# Refining a Three-Helix Minibinder against a Cyclic Nucleotide-Binding Protein

The target is a cyclic nucleotide-binding protein from Zavarzinia, possibly only one domain of it. Proteins of this family sense small messengers such as cyclic AMP.

Target sequence: MSLSEDAATLAGVPLFQGVDPARLKLIAFAAERQTVPAGTLLVRQGEAGDAVYVVLSGEASALVDAADGSTIRVGGVPAGTLFGEVALLADVPRTATVKADTEVAVLRLDADLFFDLVQEFPGVGIAVMRELARRLDRSTALLRDRR

The binder is an 86-residue minibinder built from three helices.

Starting binder sequence: MSRAEIRAAFREALVESLEEAIEVFRARGDLSPSGARYFEYLLKARDYFRDLLELAGDPDDPRYQARRDQVVAAYNALEEIYASYQ

Computed backbone of the complex, before any changes:
């Protein structure tokens, strides 16, 4: 895997739109590349968050524990997806567990790197806020309309 | 912008989004049990994020630590209710 390939994956993440190619290479260099087997929990609901992740390859699932003890899959986390940002941005525990469904390669951006990115490129922070607002709006519309 | 300012802005944006959702529900006179539960947790999540904004100046305050856990629990309840409609 090359730094250029990792940078190209970052360029495809909507949150990194507007970040120039040279900066993406620096981000990929500063990040930690990890490869984990299927079944690995990349982050666990309720734990402290100290990093964000970008999926380079493979697929993962976001899971939430229901009150009755069952586990709910709340979404897919395919290649090109950023996850783990809410814990850092809201300063809260991990809101979901992210479990590798296949072998998964990720770039791990620690908190310092992630906040430096948001400070340098405010559009990244705006994109995160828009995505969360969009999800809430869809949930609200569904539950309002269906009763 | 400092890290604290980024977090405050993010929390403010979340509160605004939650308040918009709350107003959509408040306009209805007649909610199902699931809709009423969802509305209840929207109110809780909004209030807990507001408390996090107010308490951010002293993150060692036990109320701040409790609100961090409570907001996640409220958000998970919203996800659980939403998933039952999928």
């Amino acid at each position: 895997m090359s730094l250029s390939e990792d940078a190209a994956t970052l360029a495809g993440v909507p949150l990194f739109q507007g970040v120039d190619p040279a900066r993406l290479k620096l981000i990929a260099f500063a990040a930690e590349r990890q490869t984990v087997p299927a079944g690995t929990l990349l982050v666990r609901q309720g734990e402290a968050g100290d990093a964000v992740y970008v999926v380079l390859s493979g697929e993962a699932s976001a899971l939430v524990d229901a009150a009755d003890g069952s586990t709910i899959r709340v979404g897919g986390v395919p290649a090109g997806t950023l996850f783990g940002e809410v814990a850092l941005l809201a300063d809260v525990p991990r809101t979901a567990t992210v479990k590798a469904d296949t072998e998964v390669a990720v770039l791990r951006l620690d908190a310092d790197l992630f906040f430096d990115l948001v400070q340098e490129f405010p559009g990244v922070g705006i994109a995160v806020m828009r995505e969360l607002a969009r999800r809430l709006d869809r949930s609200t519309a569904l539950l309002r309309d269906r009763r | 912008m400092s890290r604290a300012e980024i977090r405050a802005a993010f929390r403010e944006a979340l509160v605004e989004s939650l308040e918009e959702a709350i107003e959509v529900f408040r306009a209805r006179g007649d909610l199902s049990p699931s809709g009423a539960r969802y509305f209840e947790y929207l109110l809780k999540a909004r209030d807990y994020f507001r408390d996090l904004l107010e308490l951010a100046g002293d993150p060692d305050d036990p109320r701040y630590q409790a609100r961090r856990d409570q907001v996640v629990a409220a958000y998970n309840a919203l996800e659980e209710i939403y998933a039952s409609y999928q």

Every structure and outcome here is computed: each effect is a structure prediction model's judgement of the interface, and no experiment has checked any of them.

In the starting model, helix 1 does much of the work. Binder Arg3 pairs with target Asp112, Arg7 and Arg11 reach the loop around Asp91, and Phe10 sits among Leu89, Ala90, Val128, Met129 and Leu132. Further along, Phe25 leans on Thr140, Leu143 and Arg144. Helix 3 runs past the loop at Asp91 to Thr95 and the strands at Val64, Ile72 and Val74, ending with Tyr82 and Tyr85 near Leu142 and Leu143. Helix 2 contributes mainly Tyr38. Each mutant below is compared with the working design, the best binder so far.

## 1. R11F/D69L/N76E

Adding R11F/D69L/N76E to the binder should make binding much weaker, so the working design stays as it is. On helix 1, Arg11 forms a salt bridge with target Asp91 and hydrogen-bonds to the backbone of Ala90. On helix 3, Asp69 only grazes Pro93, while Asn76 packs against Val64. The mutant has no reliable predicted placement, so its new contacts cannot be read. A likely factor is that Phe11 has no positive charge to offer Asp91, though the three swaps are not separated.

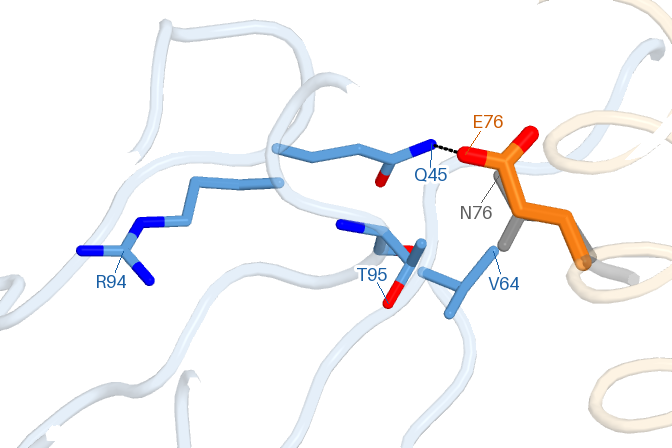
Close-up of N76E with target residues Gln45, Val64, Arg94 and Thr95; the old side chain is gray, the new one orange and the target blue. Each close-up shows one of several predicted models, with close polar atoms joined by dashes; some don't hold up in repeat predictions, and the text doesn't count them.

## 2. R7Q/R68Q/V71A

As a result of R7Q/R68Q/V71A, predicted affinity holds, and the working design is kept. Gln7, on helix 1, still hydrogen-bonds to the backbone of target Leu88 and packs on Leu89 and Phe115, but loses Asp91. On helix 3, Gln68 gives up Arg68's salt bridge with Asp91 yet keeps the hydrogen bond to that residue's backbone. Ala71 loses Val71's packing on Val92. Perhaps the surviving hydrogen bonds matter more here than the charges, since glutamine is polar enough to keep them.

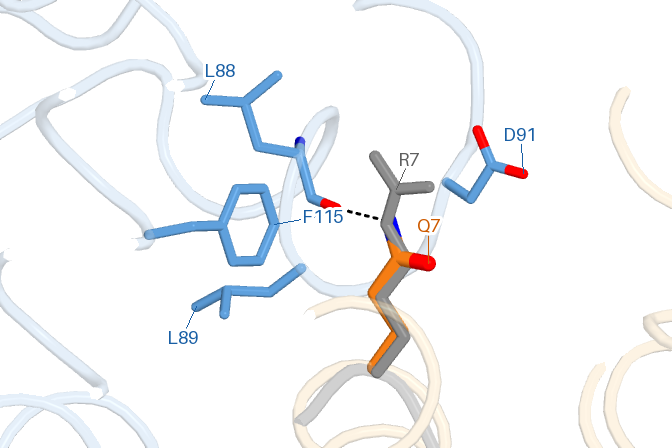
Close-up of R7Q with target residues Leu88, Leu89, Asp91 and Phe115.

## 3. R7Y/A9F/N76G

Tagged R7Y/A9F/N76G, the binder is now predicted to bind the target far less readily; the working design is unchanged. Arg7 bonds to the backbone of target Leu88 and packs on Leu89, Asp91 and Phe115. Ala9, also on helix 1, comes close to Met129 without really packing, and Asn76 on helix 3 rests on Val64. The model cannot settle on a position for this mutant, so the fate of those contacts is unknown. Two bulky aromatic rings added to helix 1 may simply crowd it.

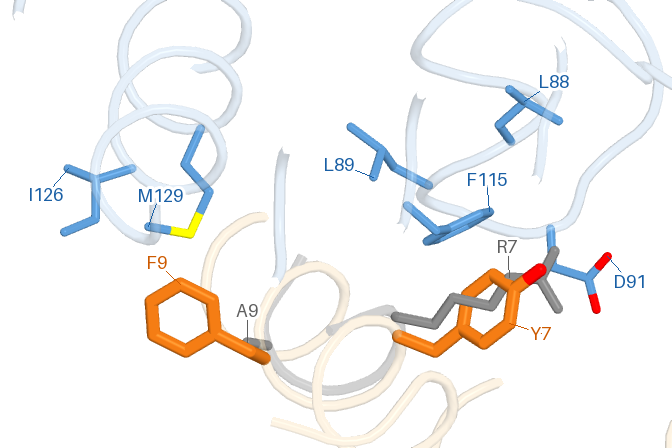
Close-up of R7Y and A9F with target residues Leu88, Leu89, Asp91, Phe115, Ile126 and Met129.

## 4. R3K/R7T/Q86D

Predicted affinity class for R3K/R7T/Q86D: badly compromised, so none of these swaps is carried forward. Lys3, near the start of helix 1, keeps both the salt bridge with target Asp112 and the packing on Phe115. Thr7 retains only a hydrogen bond, now to the backbone of Leu89, and loses its packing on Leu89, Asp91 and Phe115. Asp86, at the chain end, drops a marginal touch on Leu142. Elsewhere, Val71 leaves Val92 and Tyr85 leaves Arg146. Threonine is probably too short to cover what Arg7 covered.

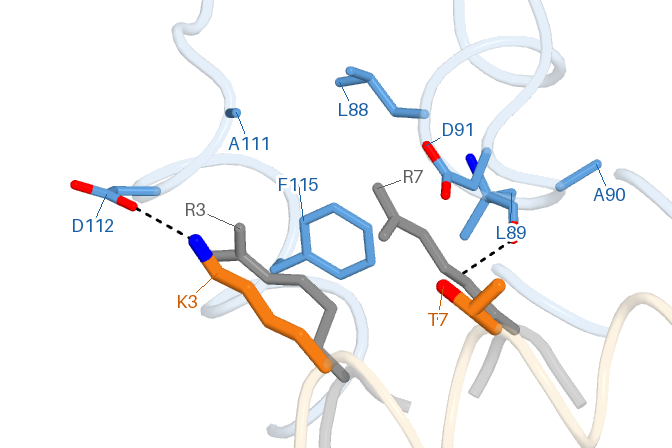
Close-up of R7T and R3K with target residues Leu88, Leu89, Ala90, Asp91, Ala111, Asp112 and Phe115.

## 5. L18F/L42V/I81N

Adding L18F/L42V/I81N to the binder should make binding much weaker, and the working design stands. Leu18 on helix 1 packs against target Leu136, which Leu42 on helix 2 just reaches. Ile81 on helix 3 packs on Leu143. With the swaps in place, the predicted complex is too uncertain to show what replaces these contacts. One plausible contributor is I81N, which puts a polar amide where a greasy side chain had met a leucine, but the swaps were made together.

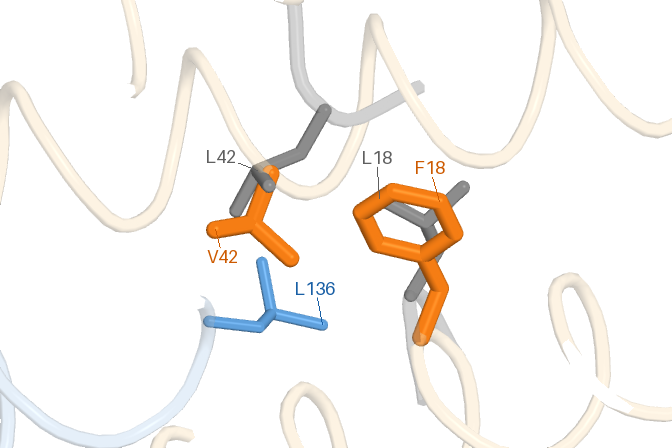
Close-up of L18F and L42V with target residue Leu136.

## 6. V71F/E80F/Y85F

As a result of V71F/E80F/Y85F, predicted affinity decreases, so the working design is retained. All three positions lie on helix 3. Phe71 still packs on target Val92. Phe80 keeps Ala66 and Ile72 but loses Glu80's hydrogen bond to the backbone of Ala67. Phe85 holds Leu143 and Arg146 while letting go of Leu142. Ser17 gains a contact with Ala133. Most of the packing survives, so the contacts explain the result only in part; the added bulk at 71 and 80 may carry a cost.

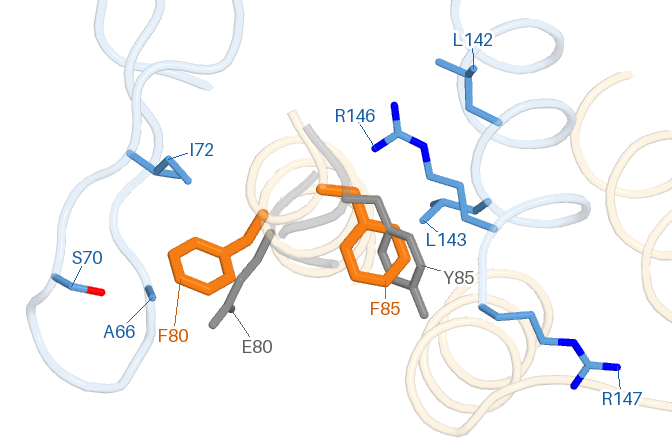
Close-up of E80F and Y85F with target residues Ala66, Ser70, Ile72, Leu142, Leu143, Arg146 and Arg147.

## 7. R3Y/G35Q/Y75D

Tagged R3Y/G35Q/Y75D, the binder is now predicted to bind the target far less readily, and the working design does not change. Arg3 on helix 1 pairs with target Asp112 and packs on Phe115. Gly35 on helix 2 has no lasting contact with the target, and Tyr75 on helix 3 packs on Thr95. No trustworthy arrangement emerges for the mutant. Tyr3 lacks the positive charge that Asp112 would attract, which may contribute, although Y75D also removes an aromatic contact.

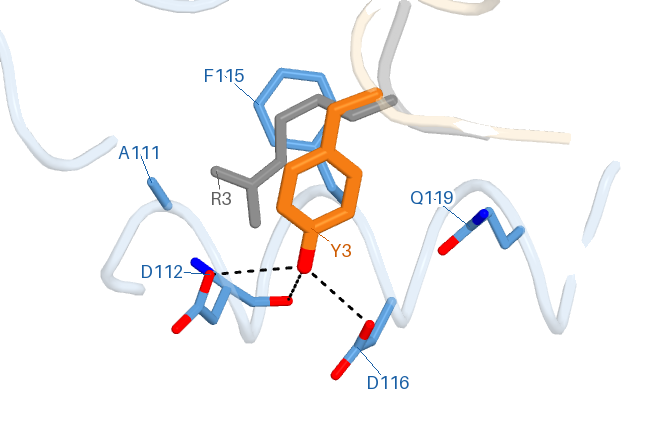
Close-up of R3Y with target residues Ala111, Asp112, Phe115, Asp116 and Gln119.

## 8. R7Q/A21K/R68Q

Predicted affinity class for R7Q/A21K/R68Q: improved. All three swaps enter the working design. Gln7 and Gln68 again keep their hydrogen bonds, to the backbones of target Leu88 and Asp91. On helix 1, Ala21 had packed on Leu136 and Thr140; Lys21 stays on Leu136, hydrogen-bonds to Thr140 and adds a salt bridge with Asp137. Phe25 moves from Thr140 towards Ser139 and Leu142. The same two glutamines appeared in the second mutant beside V71A, with no predicted gain, so the new charge pair at Lys21 is a reasonable explanation, though not an isolated one.

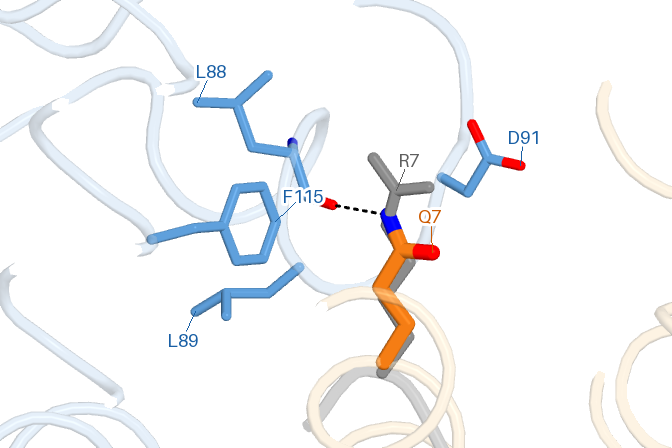
Close-up of R7Q with target residues Leu88, Leu89, Asp91 and Phe115.

## 9. K21S/Y82A/Y85A

Adding K21S/Y82A/Y85A to the binder should make binding no different, and the working design keeps its lysine and both tyrosines. Ser21 still packs on target Leu136 and hydrogen-bonds to Thr140, but loses the salt bridge with Asp137. On helix 3, Ala82 gives up Tyr82's packing on Arg138 and Ser139. Ala85 loses the side-chain bond to the backbone of Ala141, while its own backbone bonds to Arg146. Val24 gains Thr140 and Arg144. These new contacts may offset the losses.

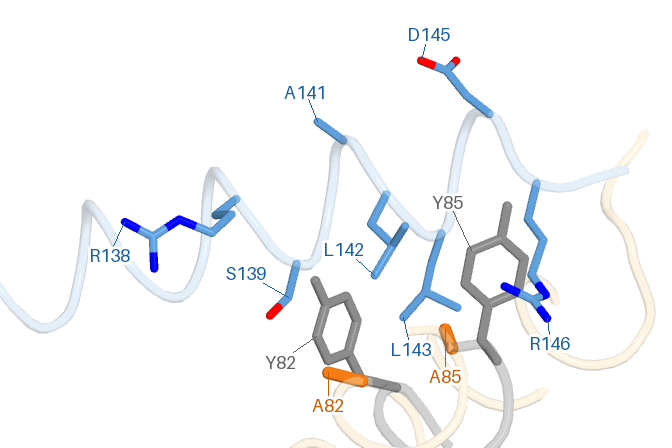
Close-up of Y85A and Y82A with target residues Arg138, Ser139, Ala141, Leu142, Leu143, Asp145 and Arg146.

## 10. F10Y/R28L/E79K

As a result of F10Y/R28L/E79K, predicted affinity decreases sharply; the working design remains in place. Tyr10 on helix 1 keeps target Leu89, Ala90, Val128 and Met129 but loses Leu132. Leu28, at the far end of that helix, cannot make Arg28's hydrogen bond to the backbone of Leu143 and packs on Arg144 and Arg147 instead. On helix 3, Lys79 abandons Val74. Tyrosine's hydroxyl may be unwelcome among so many greasy side chains, but the other two swaps could matter as much.

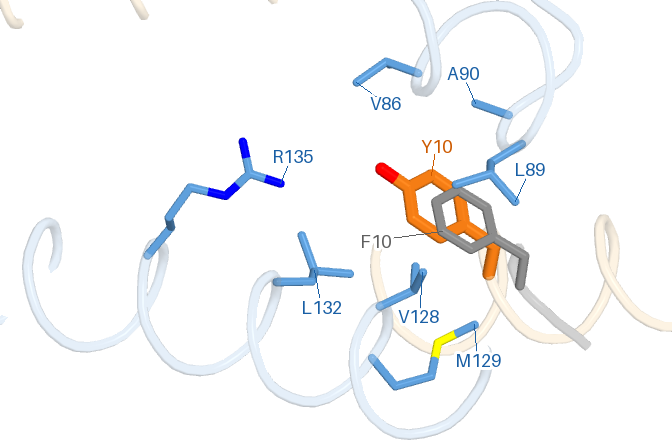
Close-up of F10Y with target residues Val86, Leu89, Ala90, Val128, Met129, Leu132 and Arg135.

## 11. R3E/L14T/F25Y

Tagged R3E/L14T/F25Y, the binder is now predicted to bind the target far less readily, so the working design carries on unaltered. All three swaps fall on helix 1. Arg3 pairs with target Asp112, Leu14 packs on Met129 and Leu132, and Phe25 lies against Ser139, Leu142 and Leu143. The mutant's predicted position is too unsure to trace replacements. Glu3 would set a negative charge against the negative Asp112, a likely source of repulsion, yet the other swaps also alter greasy contacts.

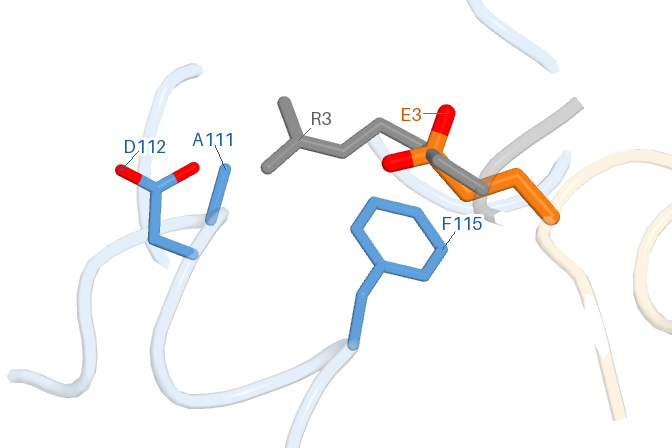
Close-up of R3E with target residues Ala111, Asp112 and Phe115.

## 12. Y38N/L52I/N76T

Predicted affinity class for Y38N/L52I/N76T: severely compromised, with no change to the working design. Tyr38 is helix 2's main contact, packing on target Ser139 and Leu142. Leu52, on the same helix, lies only at the edge of Ala90 and Val92. Asn76 on helix 3 packs on Val64. The model offers no dependable view of the mutant interface. Asparagine is small and has no aromatic ring, so it probably cannot replace Tyr38's packing, though the result belongs to all three swaps.

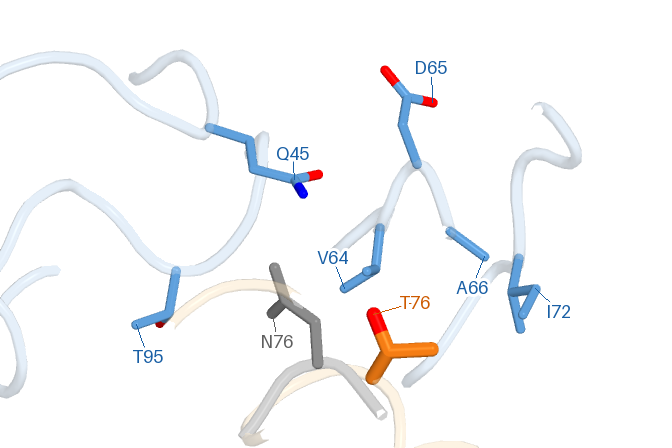
Close-up of N76T with target residues Gln45, Val64, Asp65, Ala66, Ile72 and Thr95.

## 13. S2T/N76S/E80V

Adding S2T/N76S/E80V to the binder should make binding no different, and the working design is left alone. Thr2, before helix 1, skims target Gln119 just as Ser2 did. On helix 3, Ser76 trades packing on Val64 for hydrogen bonds to Gln45 and the backbone of Thr95. Val80 packs on Val64 and Ile72 but loses Glu80's hydrogen bond to the backbone of Ala67. The polar contacts gained at 76 may balance the one lost at 80.

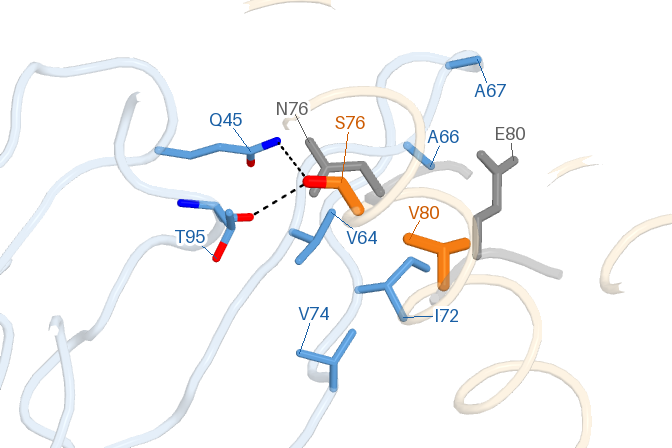
Close-up of E80V and N76S with target residues Gln45, Val64, Ala66, Ala67, Ile72, Val74 and Thr95.

## 14. I6F/A13F/S17I

As a result of I6F/A13F/S17I, predicted affinity decreases sharply, and the working design holds its place. These helix 1 swaps all add bulk. Phe6 keeps target Phe115 and Val118, gains Leu89 and Met129, and loses Gln119. Phe13 still packs on Met129, and Ile17 now packs on Ala133 and Leu136. Meanwhile, Leu14 loses Met129, Phe25 loses Ser139 and Val72 loses Val92. The larger side chains make contacts of their own, but may crowd neighbors out of theirs.

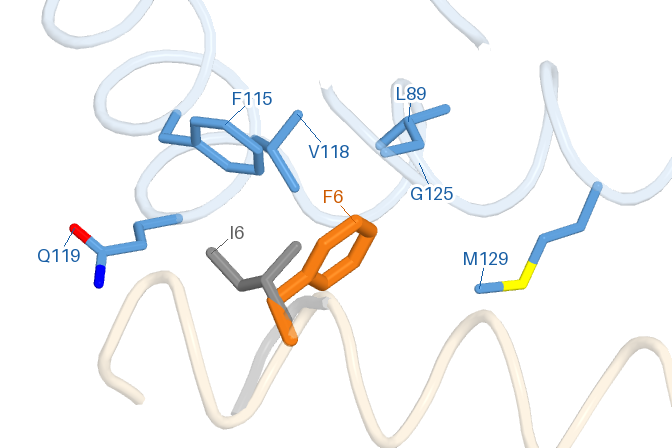
Close-up of I6F with target residues Leu89, Phe115, Val118, Gln119, Gly125 and Met129.

## 15. R11K/L18V/F49L

Tagged R11K/L18V/F49L, the binder is now predicted to bind the target more readily, and all three swaps join the working design. Lys11 still packs on target Ala90 but gives up Arg11's salt bridge with Asp91 and hydrogen bond to the backbone of Ala90. Val18, also on helix 1, barely reaches Leu136. Leu49 on helix 2 no longer packs on Ala90. Elsewhere, Gln7 gains Asp91 and Glu79 forms a salt bridge with Arg135. The swapped positions lose contacts overall, so the contacts do not clearly explain this predicted gain.

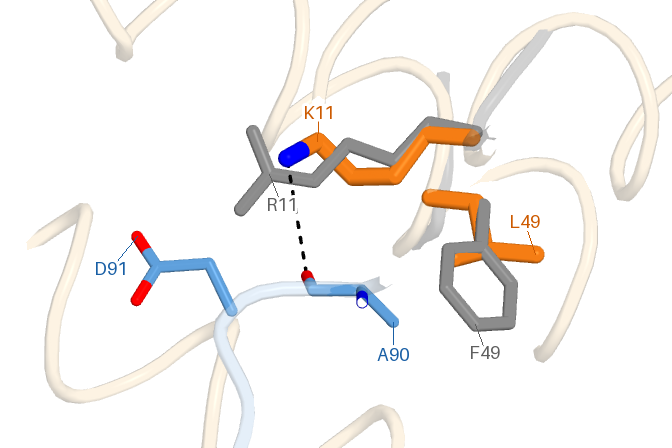
Close-up of R11K and F49L with target residues Ala90 and Asp91.

## 16. V18T/Y82R/Y85D

Predicted affinity class for V18T/Y82R/Y85D: compromised, so the working design is preserved. Thr18 on helix 1 loses even Val18's light touch on target Leu136. On helix 3, Arg82 packs on Ser139 but brings its positive charge close to Arg138. Asp85 loses all of Tyr85's contacts: the hydrogen bond to the backbone of Ala141 and the packing on Ala141, Leu142 and Asp145. Tyr38 gains a hydrogen bond to Ser139. Repulsion between the two arginines may be part of the cost.

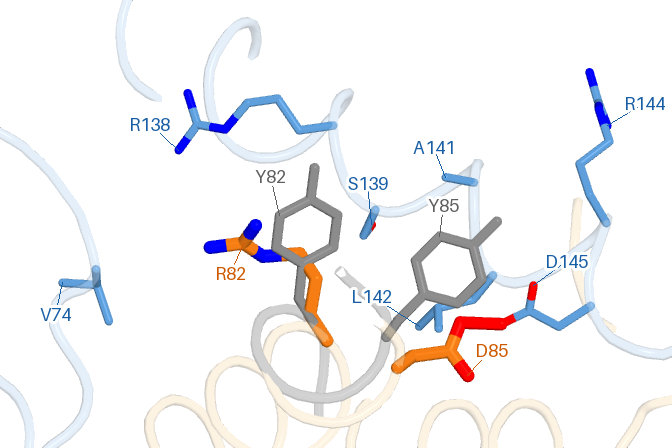
Close-up of Y85D and Y82R with target residues Val74, Arg138, Ser139, Ala141, Leu142, Arg144 and Asp145.

## 17. R3M/L52P/Y85Q

Adding R3M/L52P/Y85Q to the binder should make binding much weaker, and the working design is not updated. Arg3 on helix 1 packs on target Ala111 and Phe115 and pairs with Asp112; methionine has no charge for that pairing. Leu52 on helix 2 is a peripheral neighbor of Ala90 and Val92. Tyr85 on helix 3 bonds to the backbone of Ala141. The mutant's docking is unresolved in the model. Proline tends to disrupt helices, so L52P may have harmed the binder's own fold.

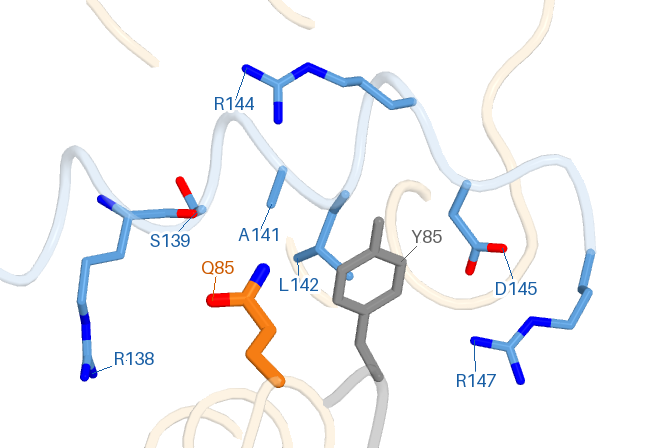
Close-up of Y85Q, with the variant laid onto the earlier design's pose, and target residues Arg138, Ser139, Ala141, Leu142, Arg144, Asp145 and Arg147.

## 18. M1Y/S17I/Q68L

As a result of M1Y/S17I/Q68L, predicted affinity decreases sharply, and the working design is again unchanged. Tyr1 keeps the backbone hydrogen bond to target Gln119. Ile17 on helix 1 packs on Met129 and Ala133. On helix 3, Leu68 packs on Val92 and Pro93 but loses Gln68's hydrogen bond to the backbone of Asp91. Tyr64 also leaves Asp91, and Val71 leaves Val92. Leucine has no polar group to hold the Asp91 backbone, a plausible part of the loss.

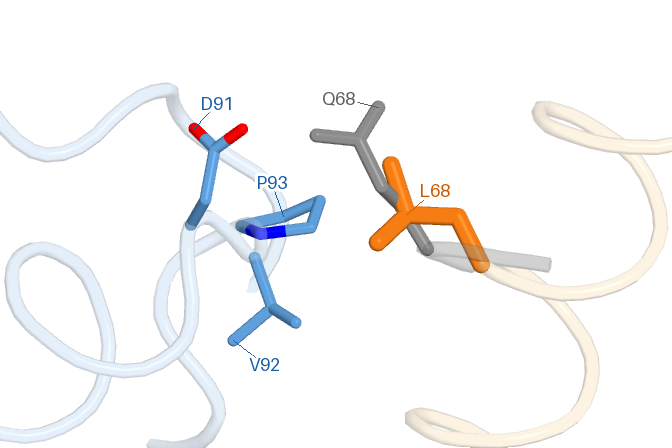
Close-up of Q68L with target residues Asp91, Val92 and Pro93.

## The final design

The best design is the fifteenth mutant. It carries R7Q, R11K, L18V, A21K, F49L and R68Q, and is predicted to bind far better than the starting binder.

Final binder sequence: MSRAEIQAAFKEALVESVEEKIEVFRARGDLSPSGARYFEYLLKARDYLRDLLELAGDPDDPRYQARQDQVVAAYNALEEIYASYQ

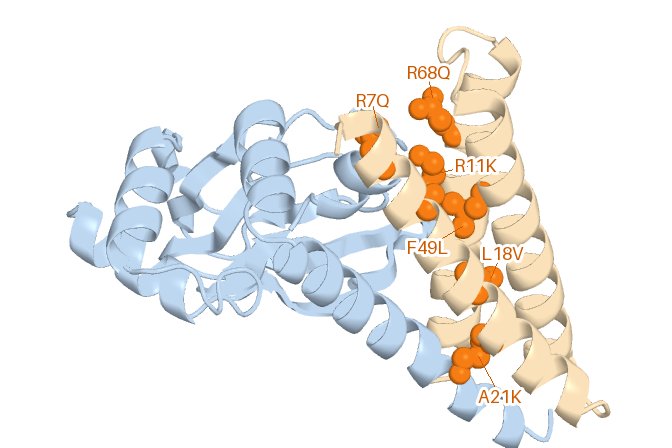
The whole final complex, with the target pale blue, the binder pale orange and the side chains that differ from the start as orange spheres.

## What this target wants from a binder

The predictions favor a positive residue at binder position 3, facing target Asp112. Every mutant that changed Arg3 fared much worse, even with lysine, though always alongside other swaps. At 7 and 68, they favor glutamine, which can hydrogen-bond to the backbones of Leu88 and Asp91; threonine or tyrosine at 7 and leucine at 68 appeared only in much weaker mutants. Lysine suits position 11.

Greasy side chains fit the middle of helix 1: Phe10 against Leu89 through Leu132, with Ile6, Ala13 and Leu14 nearby. Extra bulk at 6, 9, 13 and 17 is best avoided. Position 18 tolerates valine despite little contact. Lys21 can pair with Asp137, but serine there was predicted to do equally well alongside two other swaps, so its value is unsettled.

Farther along, aromatic Phe25 and Tyr38 suit the surface around Ser139 and Leu142. On helix 3, a small polar residue works at 76: asparagine or serine, while glutamate, glycine and threonine came only in much weaker mutants. Position 80 accepts glutamate or valine, but phenylalanine is doubtful. At 82 and 85, tyrosine or alanine is tolerated; arginine at 82, beside Arg138, and aspartate at 85 look unfavorable.

Because swaps were made in groups, most of these lessons are leads to test one at a time, not settled rules.